A catalytic cysteine, the residue with which peroxiredoxins reduce peroxides, marked this site on a thioredoxin-dependent peroxiredoxin. The binder was a 63-residue, three-helix minibinder.

Target sequence: MSETQSPEQQSPNPGQSISPFEADSTAGRFSSAELQQTLVLYFYPKDNTPGCTTQSMDFRDHHDAFVTASALVVGVSRDSLKSHENFKKKYELPFALISDPDEALCTQFGVMKNKTMYGKPVRGIERSTFVISKQGELLKVWRGVKIPGHVAEVLEFVKSI

Starting binder: RPDLENMSKEEQVATMLAVYRRYLEAGDHDGAEDAAMVLTEVYGELFGIDEEEAWRQLERRLQ

Structure prediction before any mutation:
């Protein structure tokens, strides 16, 4: 049954259950239906830009701590799988990257923003991070993320669960 | 500042390269990423290539 989405379901909030999703990733088909760990799902605008590279390397550099805290980090952008494989290899990212070119996940998590730049429309991901329990409940959201200190803050939250 | 549509494709690319660099110099990664998206689009249009290839060429040029 197809349902009309309400405005509240387009921007999920802590305490809500996240509808299961599947997507293509650098680790094969990703599914959120049977999570075995806390999921840290971060959305970033574009592979191989300085900001997104810094953020992804920050997650990489804290990888062992996330593993110890039983948290799975997964990145999402609209770039192709081919771009993601190159980005992951170049910066030695130890976690999966989901390719969302159709914006299915971006829409589900309400992370798309539209702007105008020099008269031209710009449609991009607002940098955001979601912490989802293994039961599929949204525990924490950061939207409009500024990169300095963010990954450490996410890690501290995950450790506190 | 002028709209890109009033410029040649070459002028659009040059303008957006300068805009991208200014955002990076200012430490404004959100602005730089927005500019990168526009730059990739207009570069791809100028050279008749897809956006993924356009960004690969631009990334090498911007090093």
């Amino acid at each position: 049954m197809s349902e009309t989405q309400s405005p509240e379901q387009q921007s999920p909030n802590p305490g809500q259950s996240i509808s299961p999703f599947e997507a293509d990733s650098t680790a094969g088909r990703f599914s959120s239906a049977e999570l075995q760990q806390t999921l840290v799902l971060y959305f970033y605008p574009k592979d191989n830009t300085p900001g997104c590279t810094t953020q992804s390397m920050d997650f990489r550099d804290h990888h062992d701590a996330f593993v110890t805290a039983s948290a799975l980090v997964v990145g999402v952008s609209r770039d192709s799988l081919k771009s993601h494989e190159n980005f992951k290899k170049k910066y030695e990212l130890p976690f999966a990257l989901i390719s969302d070119p159709d914006e299915a996940l971006c829409t589900q998590f309400g992370v798309m923003k539209n702007k105008t730049m020099y008269g031209k429309p710009v449609r991009g991901i607002e940098r955001s991070t979601f912490v989802i329990s293994k039961q599929g409940e949204l525990l924490k959201v950061w939207r409009g993320v500024k990169i300095p200190g963010h990954v450490a803050e996410v890690l501290e939250f995950v450790k506190s669960i | 500042r002028p709209d890109l549509e009033n410029m040649s494709k070459e002028e659009q690319v040059a303008t957006m390269l300068a805009v991208y660099r200014r955002y990076l110099e200012a430490g404004d990664h959100d602005g730089a990423e927005d500019a990168a998206m526009v730059l990739t689009e207009v570069y791809g249009e100028l050279f008749g290539i897809d956006e993924e290839e356009a960004w690969r060429q631009l990334e090498r040029r911007l090093q």

All structures and binding effects here came from a prediction model's assessment of the interface, and none was measured. Each design was built on and compared with the template, the best binder up to that point.

The target's Cys52 sat near Pro45, Thr49 and Arg127, facing binder helix 2. The target's Met117, Tyr118 and Lys120 met the binder's opening loop and first two helices.

## Design 1

P2A+E33Q+E41D was predicted to bind worse and was dropped. In helix 2, neutral Gln33 kept the hydrogen bond to the target's Thr49 but lost the Arg127 salt bridge and the bond to the Cys52 backbone, a plausible cause. Asp41 still paired with the target's Lys120, and Ala2, like the proline, only grazed Tyr118.

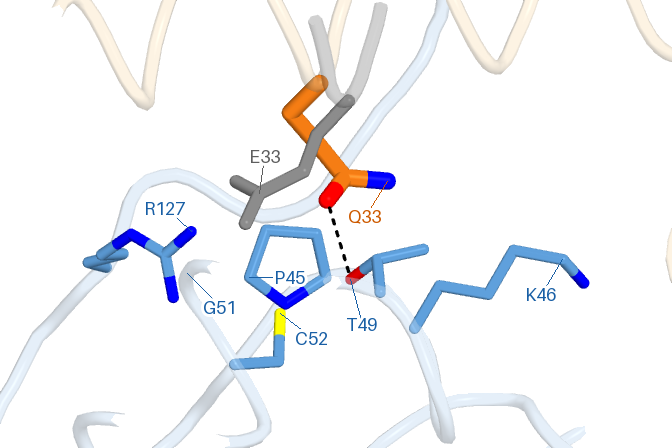
E33Q near the target's Thr49, Cys52 and Arg127, with the old side chain gray, the new one orange and target residues blue. Here and below, any dashes link polar atoms that lie close in one sampled model; only those that persist from model to model count as bonds in the text.

## Design 2

M16G+E33D+D34L gave a large predicted loss. Asp33 retained the salt bridge to the target's Arg127, but Leu34 could not replace the one to Lys115. Gly16 gave up helix 1's methionine contact with the target's Met117, and glycine also tends to weaken helices. Either of these last two substitutions could have been costly.

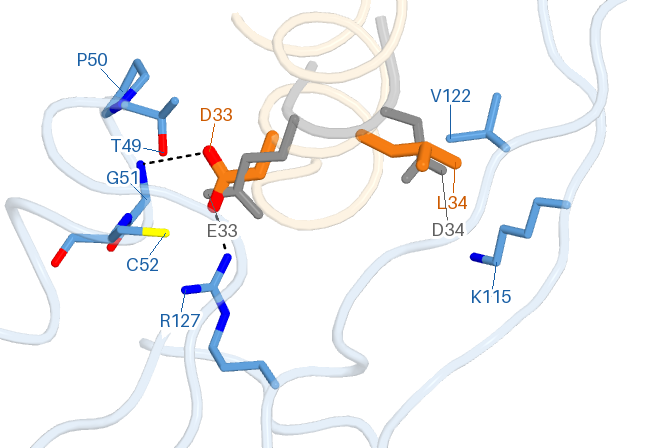
E33D and D34L with the target's Thr49, Lys115, Val122 and Arg127.

## Design 3

D3N+A32T+M37L was more likely to bind, by the model, and became the template. The contacts did not explain why. Leu37 kept the target's Val122 but lost Pro45 and Gly124, Thr32 just reached Pro50, and Asn3 stayed at the edge of the interface. Leucine's lower flexibility than methionine may have helped.

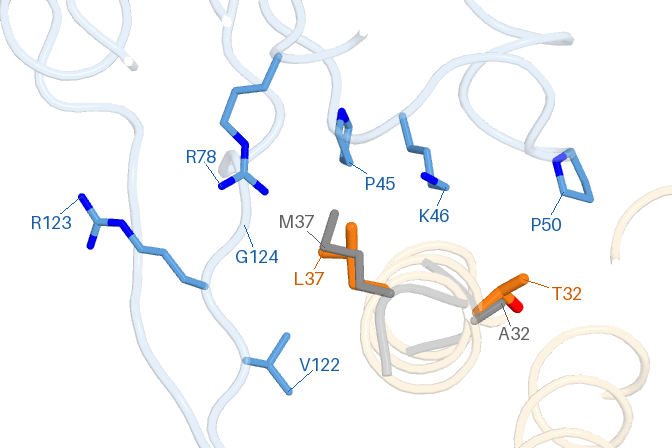
M37L and A32T with the target's Pro45, Pro50, Val122 and Gly124.

## Design 4

V19F+V42A+E59R left predicted binding about the same, so the template stayed. Phe19 lay against the target's Tyr118 as valine had, while Ala42 no longer reached Lys120. In helix 3, Arg59 turned a salt bridge with the target's Lys90 into a like-charge encounter, suggesting that the bridge was dispensable.

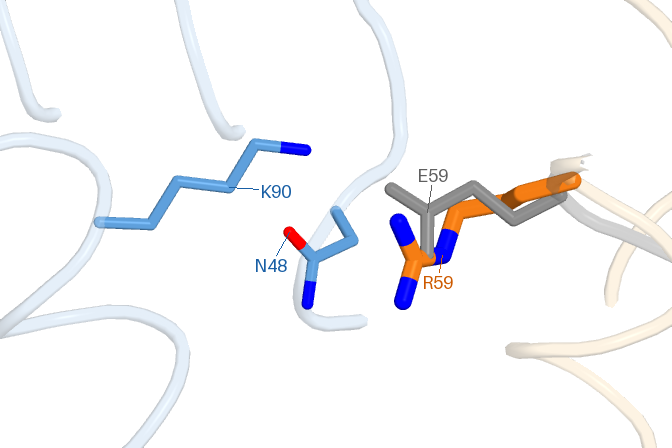
E59R beside the target's Asn48 and Lys90.

## Design 5

H29Y+E59S brought a predicted gain and was carried forward. Early in helix 2, Tyr29 added the target's Pro50 to histidine's contacts with Gly51 and Ile147, and the binder's Thr32 also settled against Pro50. Aromatic rings pair well with proline, which may have contributed. Ser59 gave up the salt bridge to the target's Lys90.

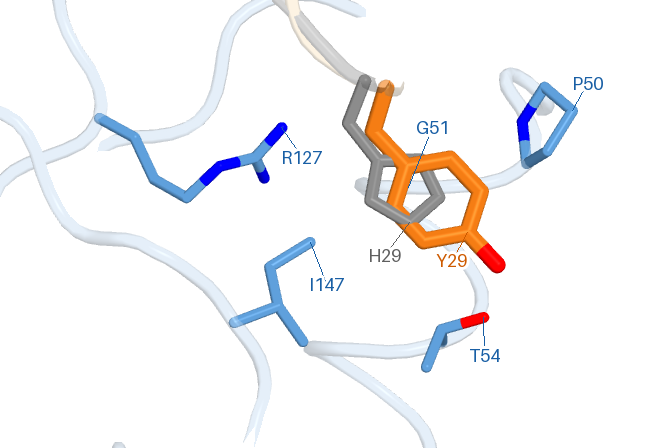
H29Y with the target's Pro50, Gly51 and Ile147.

## Design 6

With L24M+W55Q, the binder was predicted to bind far worse. Met24 still rested on the target's Pro50, so suspicion fell on helix 3. There Gln55 hydrogen-bonded to the target's Lys46 and Asp47 backbone but lost tryptophan's contact with Thr49. Polar bonds probably could not make up for the broad ring covering this loop.

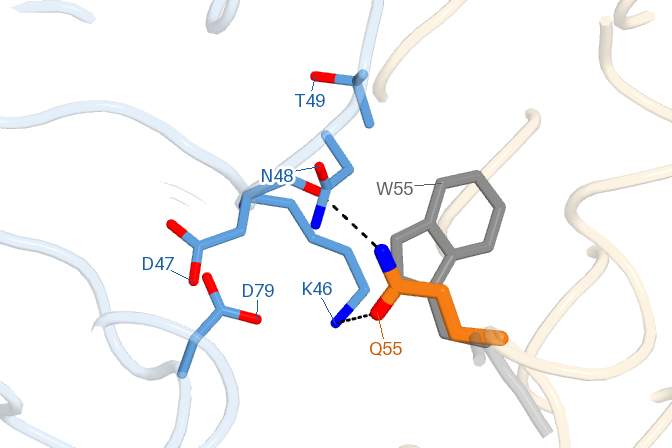
W55Q against the target's loop from Lys46 to Thr49.

## Design 7

E5N+E33D+T40S was predicted to bind better and became the new template. In the opening loop, Asn5 formed a hydrogen bond to the target's Gly119 backbone. The shorter Asp33 left Cys52 but held Arg127 and bonded to Thr49, while Ser40 remained marginal. The binder's Tyr20 also reached the target's Pro50. Either new hydrogen bond could have helped, and Asp33's presence here suggested that design 2 had suffered from its other substitutions.

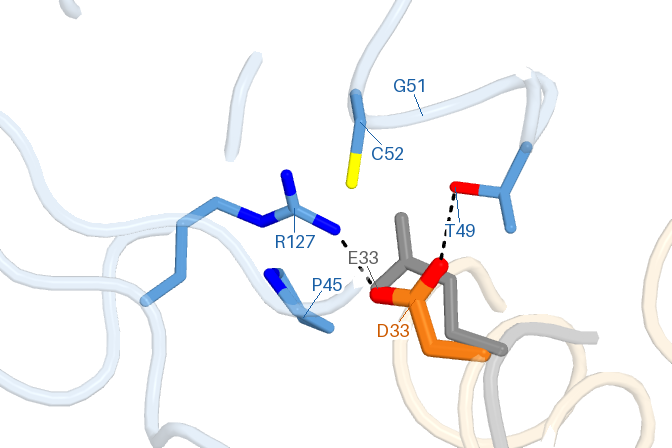
E33D with the target's Pro45, Thr49, Cys52 and Arg127.

## Design 8

D30E+G31R+V42L made no real difference to predicted binding and was not kept. The longer Glu30 formed salt bridges with the target's Lys115 as well as Lys146, while Arg31 and Leu42 only skimmed the surface. The added bridge may have offered little because the binder's Asp34 already paired with Lys115.

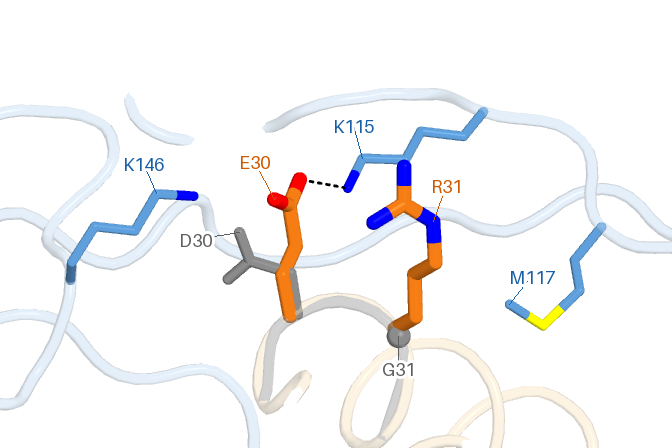
D30E and G31R near the target's Lys115, Met117 and Lys146.

## Design 9

By the model, P2L+Y29D+G31R was about as likely to bind as the template, which was retained. Leu2 took over proline's contact with the target's Tyr118, and Arg31 again stayed peripheral. Asp29 kept the target's Ile147 but lost Pro50 and Gly51, so the tyrosine ring was apparently not essential in this combination.

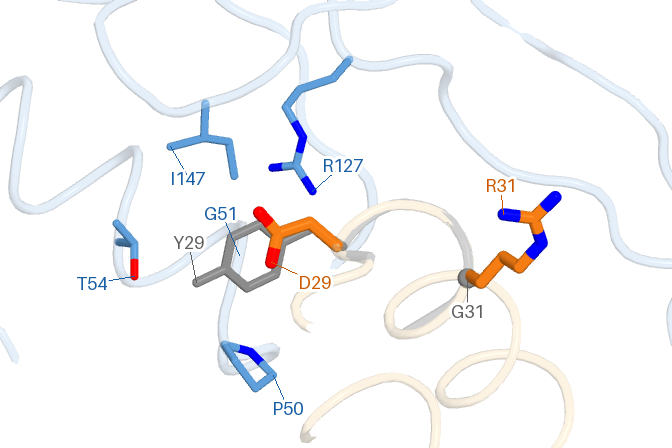
Y29D and G31R with the target's Pro50, Gly51 and Ile147.

## Design 10

A predicted loss followed V38L+E52S. Leu38 added the target's Val122 to its contacts, and Ser52 in helix 3 bonded to Asp79 and the Ser80 backbone. Both looked reasonable locally. However, the binder's Tyr20 and Thr32 left the target's Pro50, so the bulkier leucine may have shifted the fit.

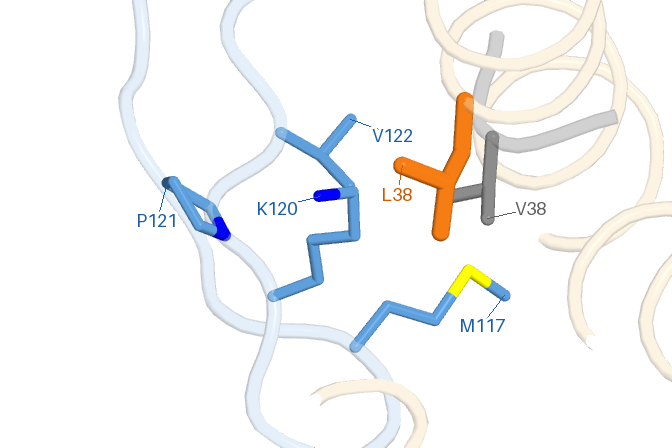
V38L among the target's Met117, Lys120 and Val122.

## Design 11

Y29H+L37P+E52D was much less likely to bind, by the model. Pro37 lost most of leucine's contact with the target's Lys46 and Val122, and a proline within helix 2 probably distorted it. His29 lost the target's Ile147, while Asp52 kept a bond to Ser80 but not the one to its backbone.

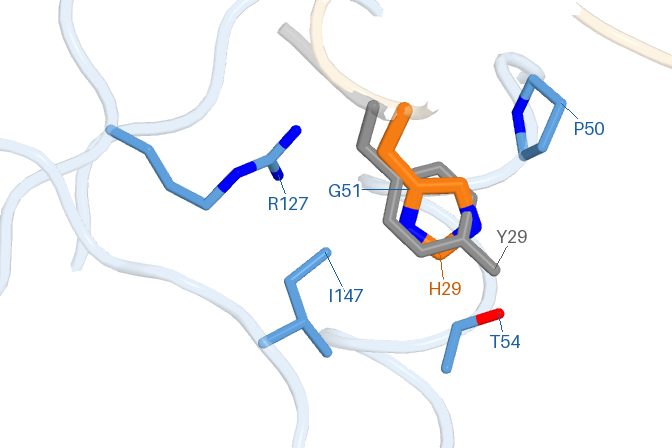
Y29H with the target's Pro50, Gly51 and Ile147.

## Design 12

L4F+N5H+E52T produced a large predicted loss. Phe4 still touched the target's Tyr118 and Lys120, but its backbone no longer hydrogen-bonded to Tyr118, and His5 lost the bond to Gly119. Thr52 left the target's Ser80. Loosened anchors at both the opening loop and helix 3 could account for the drop.

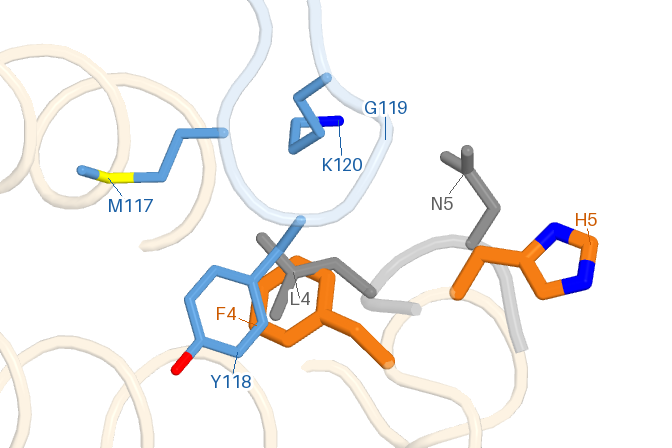
L4F and N5H beside the target's Tyr118, Gly119 and Lys120.

## Design 13

Q12R+D33E+A36R was predicted to bind much worse. Arg12 and Arg36 placed positive charges beside the target's Lys120 and Lys46, respectively. Glu33 made neither the Thr49 hydrogen bond nor the Arg127 salt bridge. Since glutamate had reached Arg127 in earlier templates, crowding by nearby Arg36 was a likelier explanation than its own length.

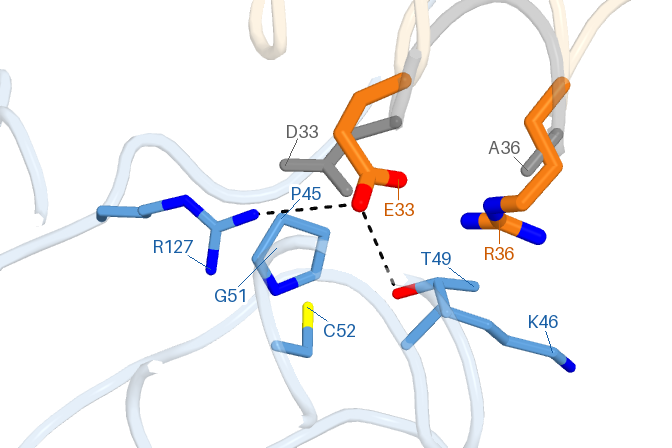
D33E and A36R with the target's Lys46, Thr49 and Arg127.

## Design 14

The model rated L4G+Q12N+V19D less likely to bind. Gly4 lost leucine's contacts with the target's Tyr118 and Lys120, and the binder's Asn5 let go of Gly119. Asn12 had no steady contact. Asp19 gained a hydrogen bond to the target's Tyr118, apparently too little to offset the detached loop.

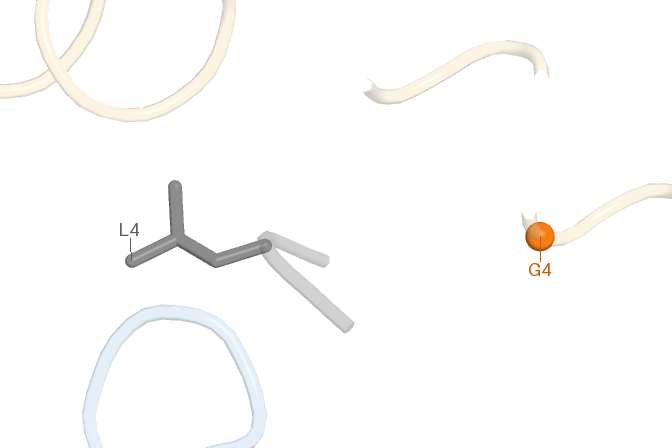
L4G, with the old binder laid onto the new pose and no target residue close enough to draw.

## Design 15

E41M+E52K came out as a predicted loss. Met41 gained a nonpolar contact with the target's Pro121. Lys52 removed a like-charge pairing with the target's Asp79, but formed no salt bridge and lost the hydrogen bonds to Ser80. Those bonds may have mattered more than the repulsion.

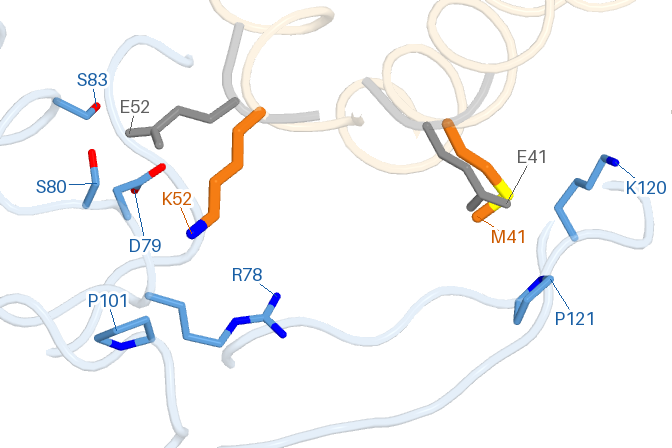
E52K and E41M with the target's Asp79, Ser80 and Pro121.

## Design 16

D33S+L37V+V38F was predicted to bind worse. Ser33 hydrogen-bonded to the target's Arg127 but lacked the charge for a salt bridge, and it lost Thr49. The smaller Val37 only brushed the target's Lys46 and Val122, while Phe38 traded Met117 for Val122. Each substitution could have weakened the fit of helix 2.

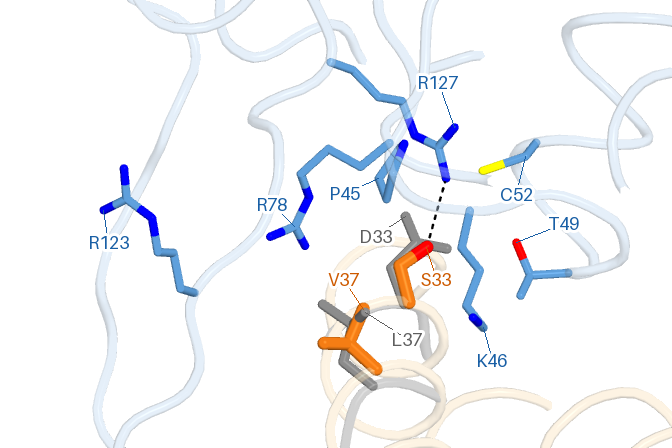
D33S and L37V with the target's Lys46, Thr49 and Arg127.

## Design 17

For Y20T+E45K+R56S, the predicted loss was large. Thr20 in helix 1 no longer reached the target's Pro50, and Lys45 in helix 2 brought a positive charge near Lys120. Ser56 lost only a faint contact with the target's Asn86. The missing ring and the repulsion were the likelier causes.

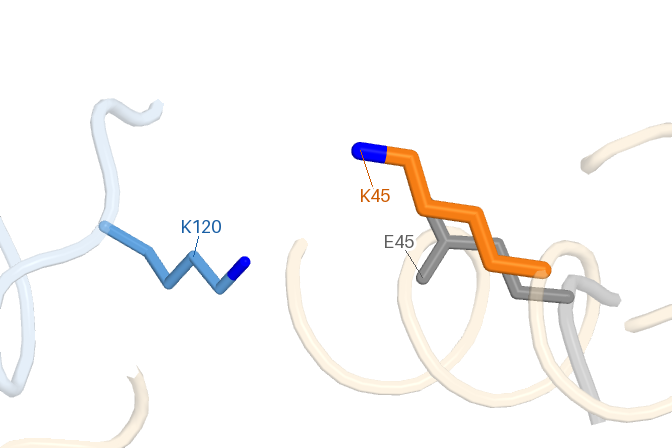
The binder's E45K beside the target's Lys120.

## Design 18

Y23R+Y29N+E52K was less likely to bind, by the model. Arg23 lost most of tyrosine's contact with the target's Met117, Asn29 left Pro50, and Lys52 touched Asp79 without bonding to Ser80. Because design 9 had tolerated a small residue at 29, positions 23 and 52 were the stronger suspects.

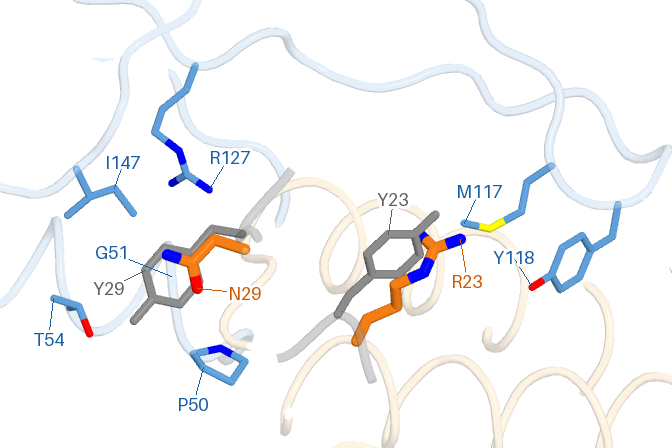
Y29N and Y23R with the target's Pro50, Met117 and Tyr118.

## What the predictions favored

Design 7 was the best overall, carrying D3N+E5N+H29Y+A32T+E33D+M37L+T40S+E59S. It had a confidently modelled interface and was predicted to bind far better than the start.

Final binder: RPNLNNMSKEEQVATMLAVYRRYLEAGDYDGTDDAALVLSEVYGELFGIDEEEAWRQLSRRLQ

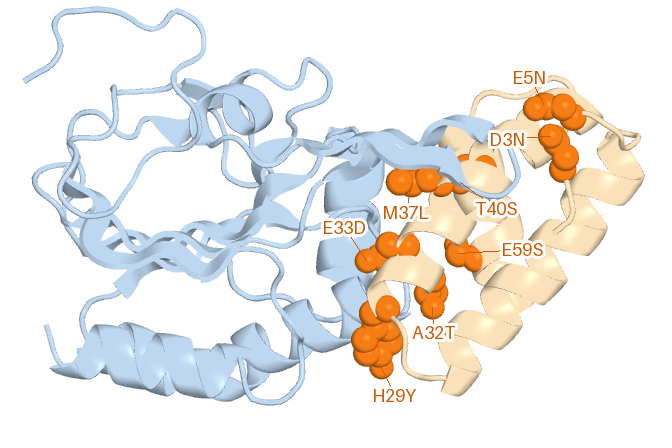
The final complex, with the target pale blue, the binder pale orange and side chains that differ from the start as orange spheres.

Substitutions always came in groups, so each position's role remained an inference. The predictions favored an acid at binder position 33 facing the target's Arg127, with acids at 30 and 34 for Lys146 and Lys115. They favored the binder's large Trp55 ring over the target's Lys46 to Thr49 loop, and Glu52 bonding to Ser80.

Nonpolar cover came from the binder's Met16, Tyr23 and Val38 around the target's Met117, Leu37 against Val122, and Tyr20, Leu24 and the more replaceable Tyr29 around Pro50. The binder's Leu4 and Asn5 held the backbone of the target's Tyr118 and Gly119. Binder positions 31, 42 and 59 tolerated change.

The predictions argued against a neutral residue at 33, proline or glycine replacing helical contact residues, more bulk at 38, detaching the opening loop, and new positive charges near the target's Lys46 or Lys120.